Side-chain swaps in a minibinder against a DAC domain-containing protein

The target is a DAC domain-containing protein from Acidimicrobiales.

Target sequence: MAVVSDTSSRIRSMCGRRTPGPQYGRLVTRWDAHELPVLPGRLQRLADELNEEALPALDGASDPVIALVELAYALRPHLHEGRVPSYGVLLPPGPIADVVSASAALHTSVDLIGAHDLDLKFARRFADGVTSFGVRTDDAVDQLACFDRNMSDEHDLVGLQAAIGGLIIQRHPAGEVRVFGPAGVVRWNGTGWHHDVPMNAWIARLSTVAPDLPVGGVRPLLRFAIHKLGGHRIGATLIWRPTPHAVPPHRHESLIHNAPPLRVGKVGEEAALAHALSQTDGAAVFDGTATLTALGIRLAPSSVAEQSISPIGGMRHTSALRYSHDDPHSIVIVVSESGPVTLMHAGRAITEADPADETIG

Starting binder sequence: MKPKVDPKELGFPPDIPYDKYYDLFFNSGDEEDARRRRKLGLSDERLERLFFALFNLAYAMKLKNNGDVDFDEVFEFVKKMLFG

Computed backbone of the complex, before any changes:
């Protein structure tokens, strides 16, 4: 029997506190103190805290006890050489082949290192949440997934979670703990919990307000806007036009000519595009495949749009909303410099069903 | 003159010969190019930031086509993006 440190008591010490809020129905599904009275006492308290904070961190877990153990571990401030180490684990619902397939779609390769009979403490030491992640489908770490590139970026892990299902739990090297799941991203920043809603909630709203557009195709651009641009506090206006029509709206001249046809969803191209957006005034236009077609477009609303659409928030939001009125064949995505995203269609701002505490502006 | 903005501090790839193409763009001595830069209506620092960002964007495009990247072709593409 390998020597195993008692990590359960150290896990129990990491619980954030915030004012109890109303419960989401999905956050009270599998946990009852009576079902876990002794061994998982601190795990039960973590589960109760997530429920009281209305955080869907365990939604989509194949085994919520394993997910809770891993989250409690990731939350625990354990020092190694004077620092809290980073960490990462994949909790897929299915076979390891889905991880390999998903890595190819994210333009990375993965080596799977068997972990048969590995000491859990030992396996966790090598799962750094940057290039190496534990893979756990039951009580034992099955394997280590070692990617050939840095996979610590939130945008990459949102994509990976979407492809493999289940949960991904990460302690980022900067110290933030994140849970990636079908309910979005739940994060602990050291002082509080936050929850970013998932793409599916946005797509469902868009399907309702823009039924004539193939709105499922906006997903790559919306993921980029929320997690890459918003996550890095890069303000931008993105215009998605899935099909060309005979009469495009009148637009001001582009500051940038001959925009390279970079497709959102390619790893190195997204970083370069995010940098370019941070340095470029005006809007960027994308086709239905989320391929860049124009950059640096100064929006000029029609007289009708100016008469029909009152100013909202700042100039970026107002200009974008008026453009969306002029171009009903588009979805306009505005990323605030403070991070929040606003979607616009046909002169109407679209918010998530329960938008965060953010206001337009 | 020398750039006010350091591409390495912006996180751009370190192996790109930015100094060479900065000189070719900003210090060419070509009066027509100077006129084109002034027509963009940007402060010197903003134009430098934009130039390096567009250079990196064009580099990313060329890199996806595989093989060695010809930085002179990248530079010409950036000039087309800025000047037409």
């Amino acid at each position: 029997m390998a020597v195993v440190s008692d990590t359960s008591s150290r896990i129990r010490s990491m619980c954030g506190r915030r004012t109890p809020g109303p419960q989401y129905g999905r956050l009270v599904t599998r946990w009852d103190a009576h079902e876990l009275p002794v061994l998982p006492g601190r795990l039960q308290r973590l589960a109760d805290e997530l429920n009281e904070e209305a955080l869907p961190a365990l939604d989509g877990a194949s085994d919520p006890v394993i997910a809770l153990v891993e989250l409690a571990y990731a939350l625990r401030p354990h020092l190694h050489e004077g620092r809290v180490p980073s960490y990462g684990v994949l909790l897929p619902p299915g076979p390891i082949a889905d991880v390999v397939s998903a890595s190819a779609a994210l333009h990375t390769s993965v080596d799977l290192i068997g972990a048969h009979d590995l000491d859990l403490k030992f396996a966790r030491r090598f799962a750094d949440g940057v290039t190496s992640f534990g893979v756990r489908t039951d009580d034992a770490v099955d394997q280590l997934a070692c990617f050939d590139r840095n996979m610590s970026d939130e945008h990459d892990l949102v994509g990976l979670q979407a492809a493999i299902g289940g949960l991904i739990i990460q302690r980022h090297p900067a110290g933030e703990v994140r849970v990636f799941g079908p309910a979005g991203v739940v994060r602990w920043n050291g002082t509080g919990w936050h929850h970013d809603v998932p793409m599916n909630a946005w797509i469902a709203r868009l399907s309702t307000v823009a039924p004539d557009l193939p709105v499922g195709g906006v997903r790559p651009l919306l993921r980029f806007a929320i997690h890459k641009l918003g996550g890095h506090r890069i303000g931008a206006t993105l215009i998605w036009r899935p099909t060309p029509h005979a009469v495009p709206p009148h637009r001001h001249e582009s500051l940038i000519h001959n925009a390279p046809p970079l497709r959102v969803g390619k790893v190195g191209e997204e970083a370069a595009l995010a940098h370019a957006l941070s340095q470029t005034d005006g809007a960027a236009v994308f086709d239905g495949t989320a391929t860049l077609t124009a950059l640096g477009i100064r929006l000029a609303p029609s007289s009708v749009a100016e008469q029909s659409i009152s100013p909202i928030g700042g100039m970026r939001h107002t200009s974008a909303l008026r453009y969306s009125h002029d171009d009903p064949h588009s979805i306009v995505i505005v990323v605030s410099e403070s991070g929040p995203v606003t979607l616009m269609h046909a002169g109407r701002a679209i918010t998530e069903a329960d938008p965060a505490d953010e206001t337009i502006g | 003159m020398k750039p006010k903005v350091d591409p390495k501090e912006l996180g751009f790839p370190p192996d790109i010969p930015y100094d060479k193409y900065y000189d070719l763009f900003f210090n060419s001595g070509d009066e027509e190019d100077a006129r084109r830069r002034r027509k963009l209506g940007l402060s010197d620092e903003r134009l430098e930031r934009l130039f390096f960002a567009l250079f990196n964007l064009a580099y990313a495009m060329k890199l996806k086509n595989n093989g060695d990247v010809d930085f002179d072709e990248v530079f010409e593409f950036v000039k087309k993006m800025l000047f037409g």

All structures and binding outcomes described here are predicted by computation, and none is measured.

Step 1. The starting binder takes F12K and A53V. Its loop residue F12 rests against target H275, and A53, in helix 4, sits against target Q279. The pair is predicted to be very harmful and is dropped. The variant cannot be placed reliably on the target. Branched valine may crowd a spot that suits alanine, or lysine may replace the ring poorly, but the effects cannot be separated.

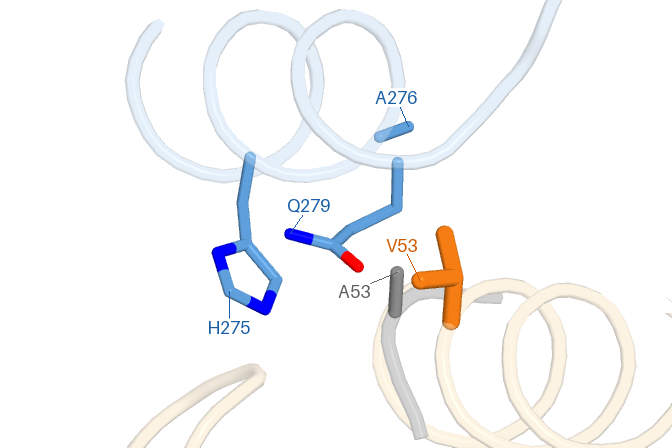
A53V, with the old side chain in gray, the new one in orange, and target H275, A276 and Q279 in blue. These views use one predicted model apiece and draw its polar contacts as dashes; some don't hold up in repeat predictions, and the text doesn't count them.

Step 2. A53S and N56L both fall in helix 4, where A53 meets target Q279 and N56 grazes target A272 and H275. This variant badly underperforms the starting design in silico. No dependable binding position emerges. Serine favors helices less than alanine does, and leucine lacks asparagine's hydrogen-bonding amide, so either could be responsible.

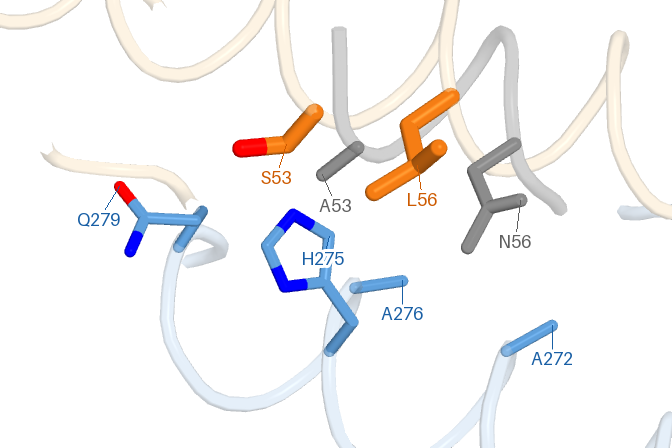
A53S and N56L beside target A272, H275, A276 and Q279.

Step 3. R46K changes the helix 4 residue that forms a salt bridge with target D281, while F77Y changes a helix 5 ring lying on target P260. The modelled interface improves, and both swaps enter the best design so far. K46 keeps the salt bridge, and Y77 stays on the proline while adding a hydrogen bond to the backbone of target N258. That hydroxyl is the likeliest source of the gain, though neither swap is tested alone.

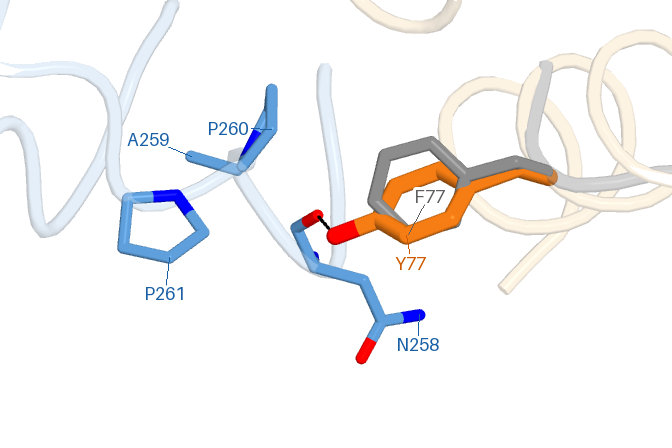
F77Y with target N258, A259, P260 and P261.

Step 4. L54Y and L82Q replace leucines in light contact with the target: L54, in helix 4, brushes its I256 and L295, and L82, in helix 5, brushes its L255, I256 and H257. Together they are predicted to weaken binding greatly, so both leucines stay. The complex is too uncertain for contacts to be read. Tyrosine may be too bulky, or polar glutamine may disturb hydrophobic packing.

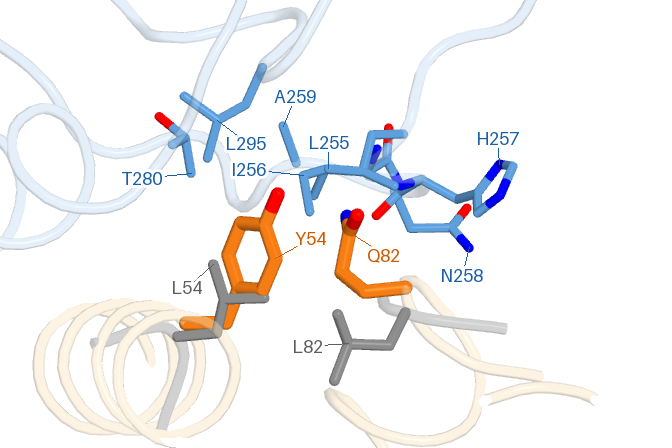
L54Y and L82Q, overlaid on the earlier design's pose, near target L255, I256, H257 and L295.

Step 5. L10M comes with M81F. In helix 1, L10 only skims target H275, whereas M81, in helix 5, nestles against target I256 and P260 and shares a main-chain hydrogen bond with target H257. The modelled interface deteriorates sharply, and neither swap is kept. No credible docked arrangement remains. A rigid ring may not fit where flexible methionine does, although L10M could contribute.

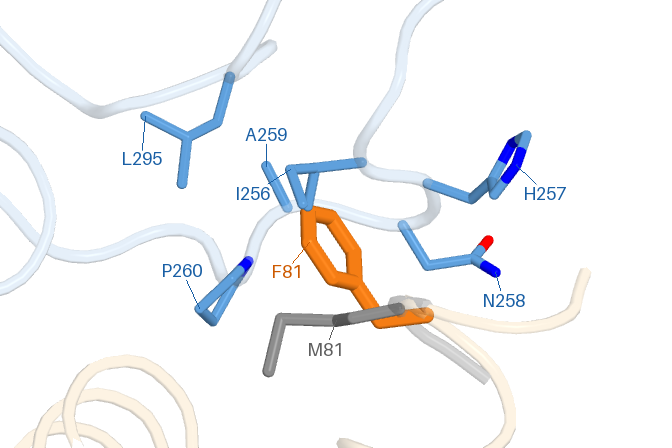
M81F, superimposed on the earlier design's pose, with target I256, H257 and P260.

Step 6. M81L alone replaces that same methionine against target I256 and P260. The swap is predicted to be very harmful, and M81 stays. The binder again has no reliable placement, this time from a single change. Leucine is hydrophobic and offers the same backbone groups, so shape probably matters. A need for a slender, unbranched chain would also fit the phenylalanine result.

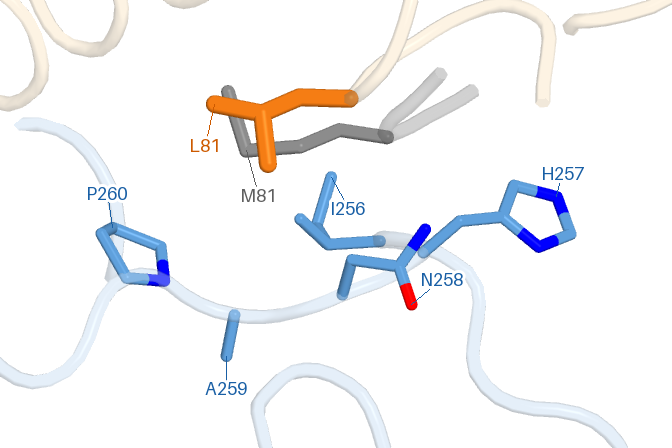
M81L alongside the target stretch from I256 to P260.

Step 7. L50I exchanges a helix 4 leucine, which leans on target I256, for its isomer. The change is predicted to be harmless but brings no gain, so L50 is retained. Isoleucine gives up that packing and just reaches target Q279 and T280. This position seems more forgiving of shape than binder position 81.

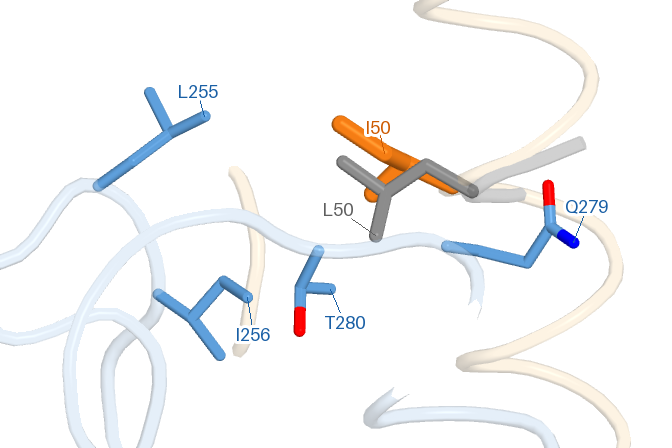
L50I among target L255, I256, Q279 and T280.

Step 8. G11T adds a side chain in helix 1, where the glycine makes only glancing contact with target H275. The variant outperforms the best design so far in silico and takes its place. T11 now sits against H275, while binder F12 loses its packing on that histidine. Threonine presumably offers the ring a surface that glycine cannot, and the trade appears worthwhile.

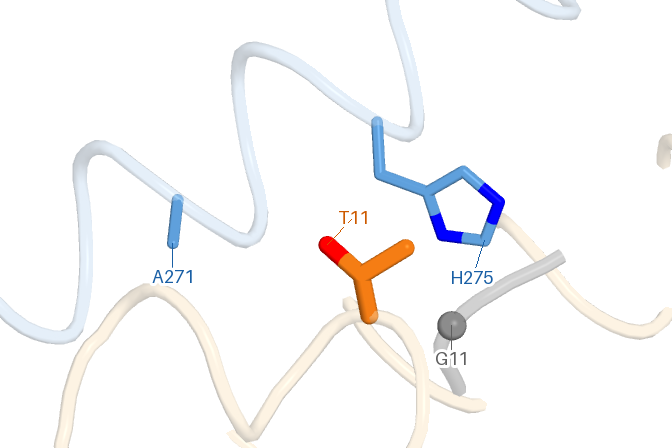
G11T with target A271 and H275.

Step 9. L10F, in helix 1, is paired with S28G, in a loop. Neither original residue touches the target consistently in the best design so far. The combination is predicted to weaken binding and is set aside. The binder shifts, bringing F10 against target Q279 and M81 against target H257, while the salt bridges from K46 to target D281 and from K64 to target E269 disappear. The new packing probably fails to repay those losses, and either swap could drive the movement.

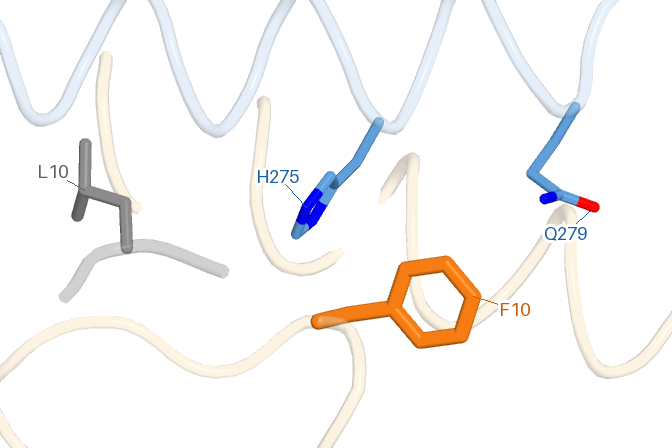
L10F near target H275 and Q279, with the old binder overlaid on the new pose.

Step 10. The swaps are L57K and Y77F. L57, in helix 4, fits among target P260, L262, A272, L273 and A276, while Y77 covers P260 and hydrogen-bonds to the target backbone at N258. The modelled interface deteriorates severely, and both swaps are discarded. There is no trustworthy complex to inspect. Since the starting design accommodates F77, suspicion falls mainly on lysine, which would bury a charge in a hydrophobic patch.

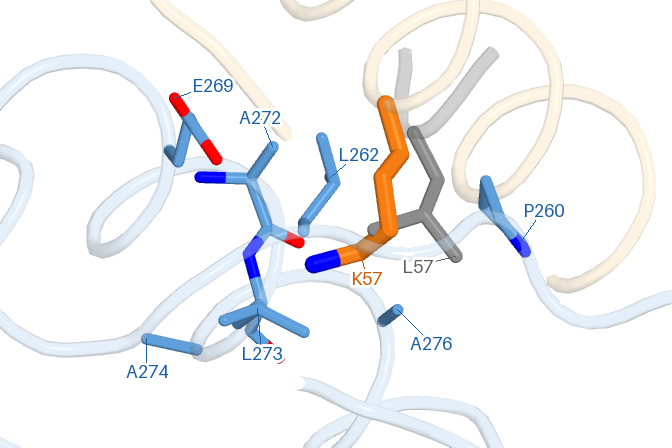
L57K, laid onto the earlier design's pose, with target P260, L262, A272, L273 and A276.

Step 11. K46E reverses the charge paired with target D281, and L57V shortens the leucine in the patch around target L262 and L273. In silico, the variant underperforms by a wide margin and is not carried forward. Its position on the target is unresolved. Glutamate would be expected to repel the aspartate, and valine may underfill the patch, but their shares of the damage are unknown.

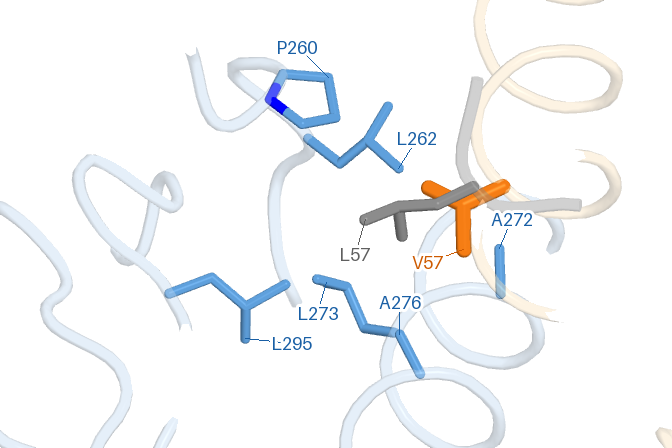
L57V, placed on the earlier design's pose, with target P260, L262, L273 and A276.

Step 12. F75H alters a helix 5 residue that has no lasting contact with the target. The swap is predicted to be harmful, so F75 remains. Histidine makes no regular contact either, yet the binder moves. The contacts do not explain this result; perhaps the phenylalanine supports the binder's own fold.

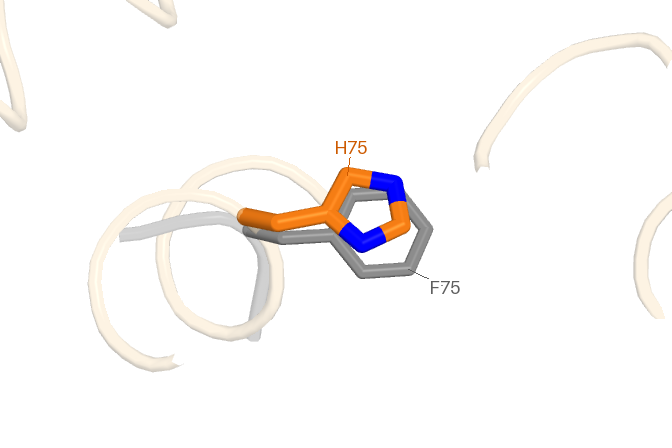
F75H, with no target residue close enough to be drawn.

Step 13. D6N removes a negative charge from a binder loop that does not steadily engage the target. Predicted binding is essentially unchanged, and D6 is kept. Asparagine likewise finds no regular partner, suggesting that this charge matters little to the interface.

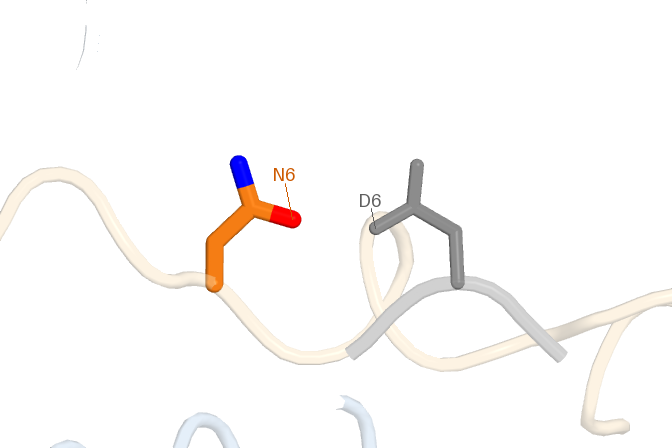
D6N, with the old binder laid onto the new pose and no target residue near enough to show.

Step 14. P7V replaces a helix 1 proline that lacks any persistent target contact. The variant performs about as well in silico as the best design so far, which stands. The binder shifts, V7 grazes target I234, and binder A60 settles against target L262. These additions apparently bring no net benefit.

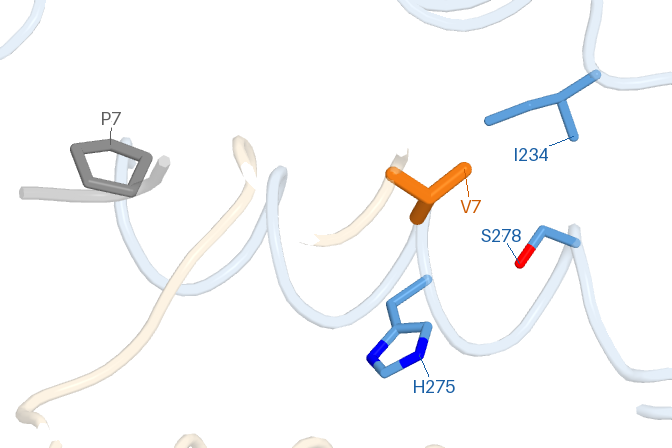
P7V with target I234, H275 and S278, and the old binder superimposed on the new pose.

The best design overall comes from step 8. It carries G11T, R46K and F77Y and outperforms the starting binder in silico, with a confidently predicted interface.

Final binder sequence: MKPKVDPKELTFPPDIPYDKYYDLFFNSGDEEDARRRRKLGLSDEKLERLFFALFNLAYAMKLKNNGDVDFDEVFEYVKKMLFG

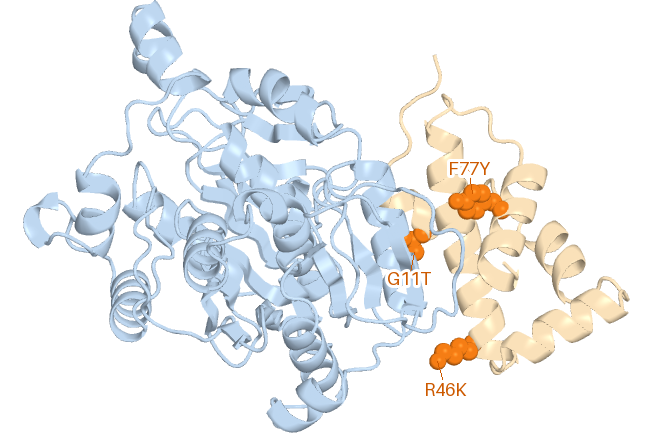
The whole final complex, with the target in pale blue, the binder in pale orange, and the side chains from G11T, R46K and F77Y as orange spheres.

The predictions favor a hydrophobic center built on binder helices 4 and 5. Leucine at position 57 fills the patch formed by target P260, L262, A272, L273 and A276, and flexible methionine at position 81 fits against target I256 and P260. Around them, binder L50 and L54 cover target I256, M61 meets target P260, and L42 meets target L255.

At the edges, the favored design has positive side chains at 46 and 64, facing target D281 and E269. Binder Y77, K80 and M81 hydrogen-bond to the target loop at H257 and N258, with tyrosine supplying both a ring and a hydroxyl. Along the target helix, H275 and Q279 are met by binder T11, R49, a small A53 and a polar N56, and threonine is preferred to glycine at position 11.

The predictions argue most directly against leucine at binder position 81 and histidine at 75, even though the latter lies outside the interface. With less certainty, because the swaps come in pairs, they also disfavor a ring at 81, a charged or shorter residue at 57, an acid at 46, anything larger than alanine at 53, and extra packing gained at the cost of the salt bridges.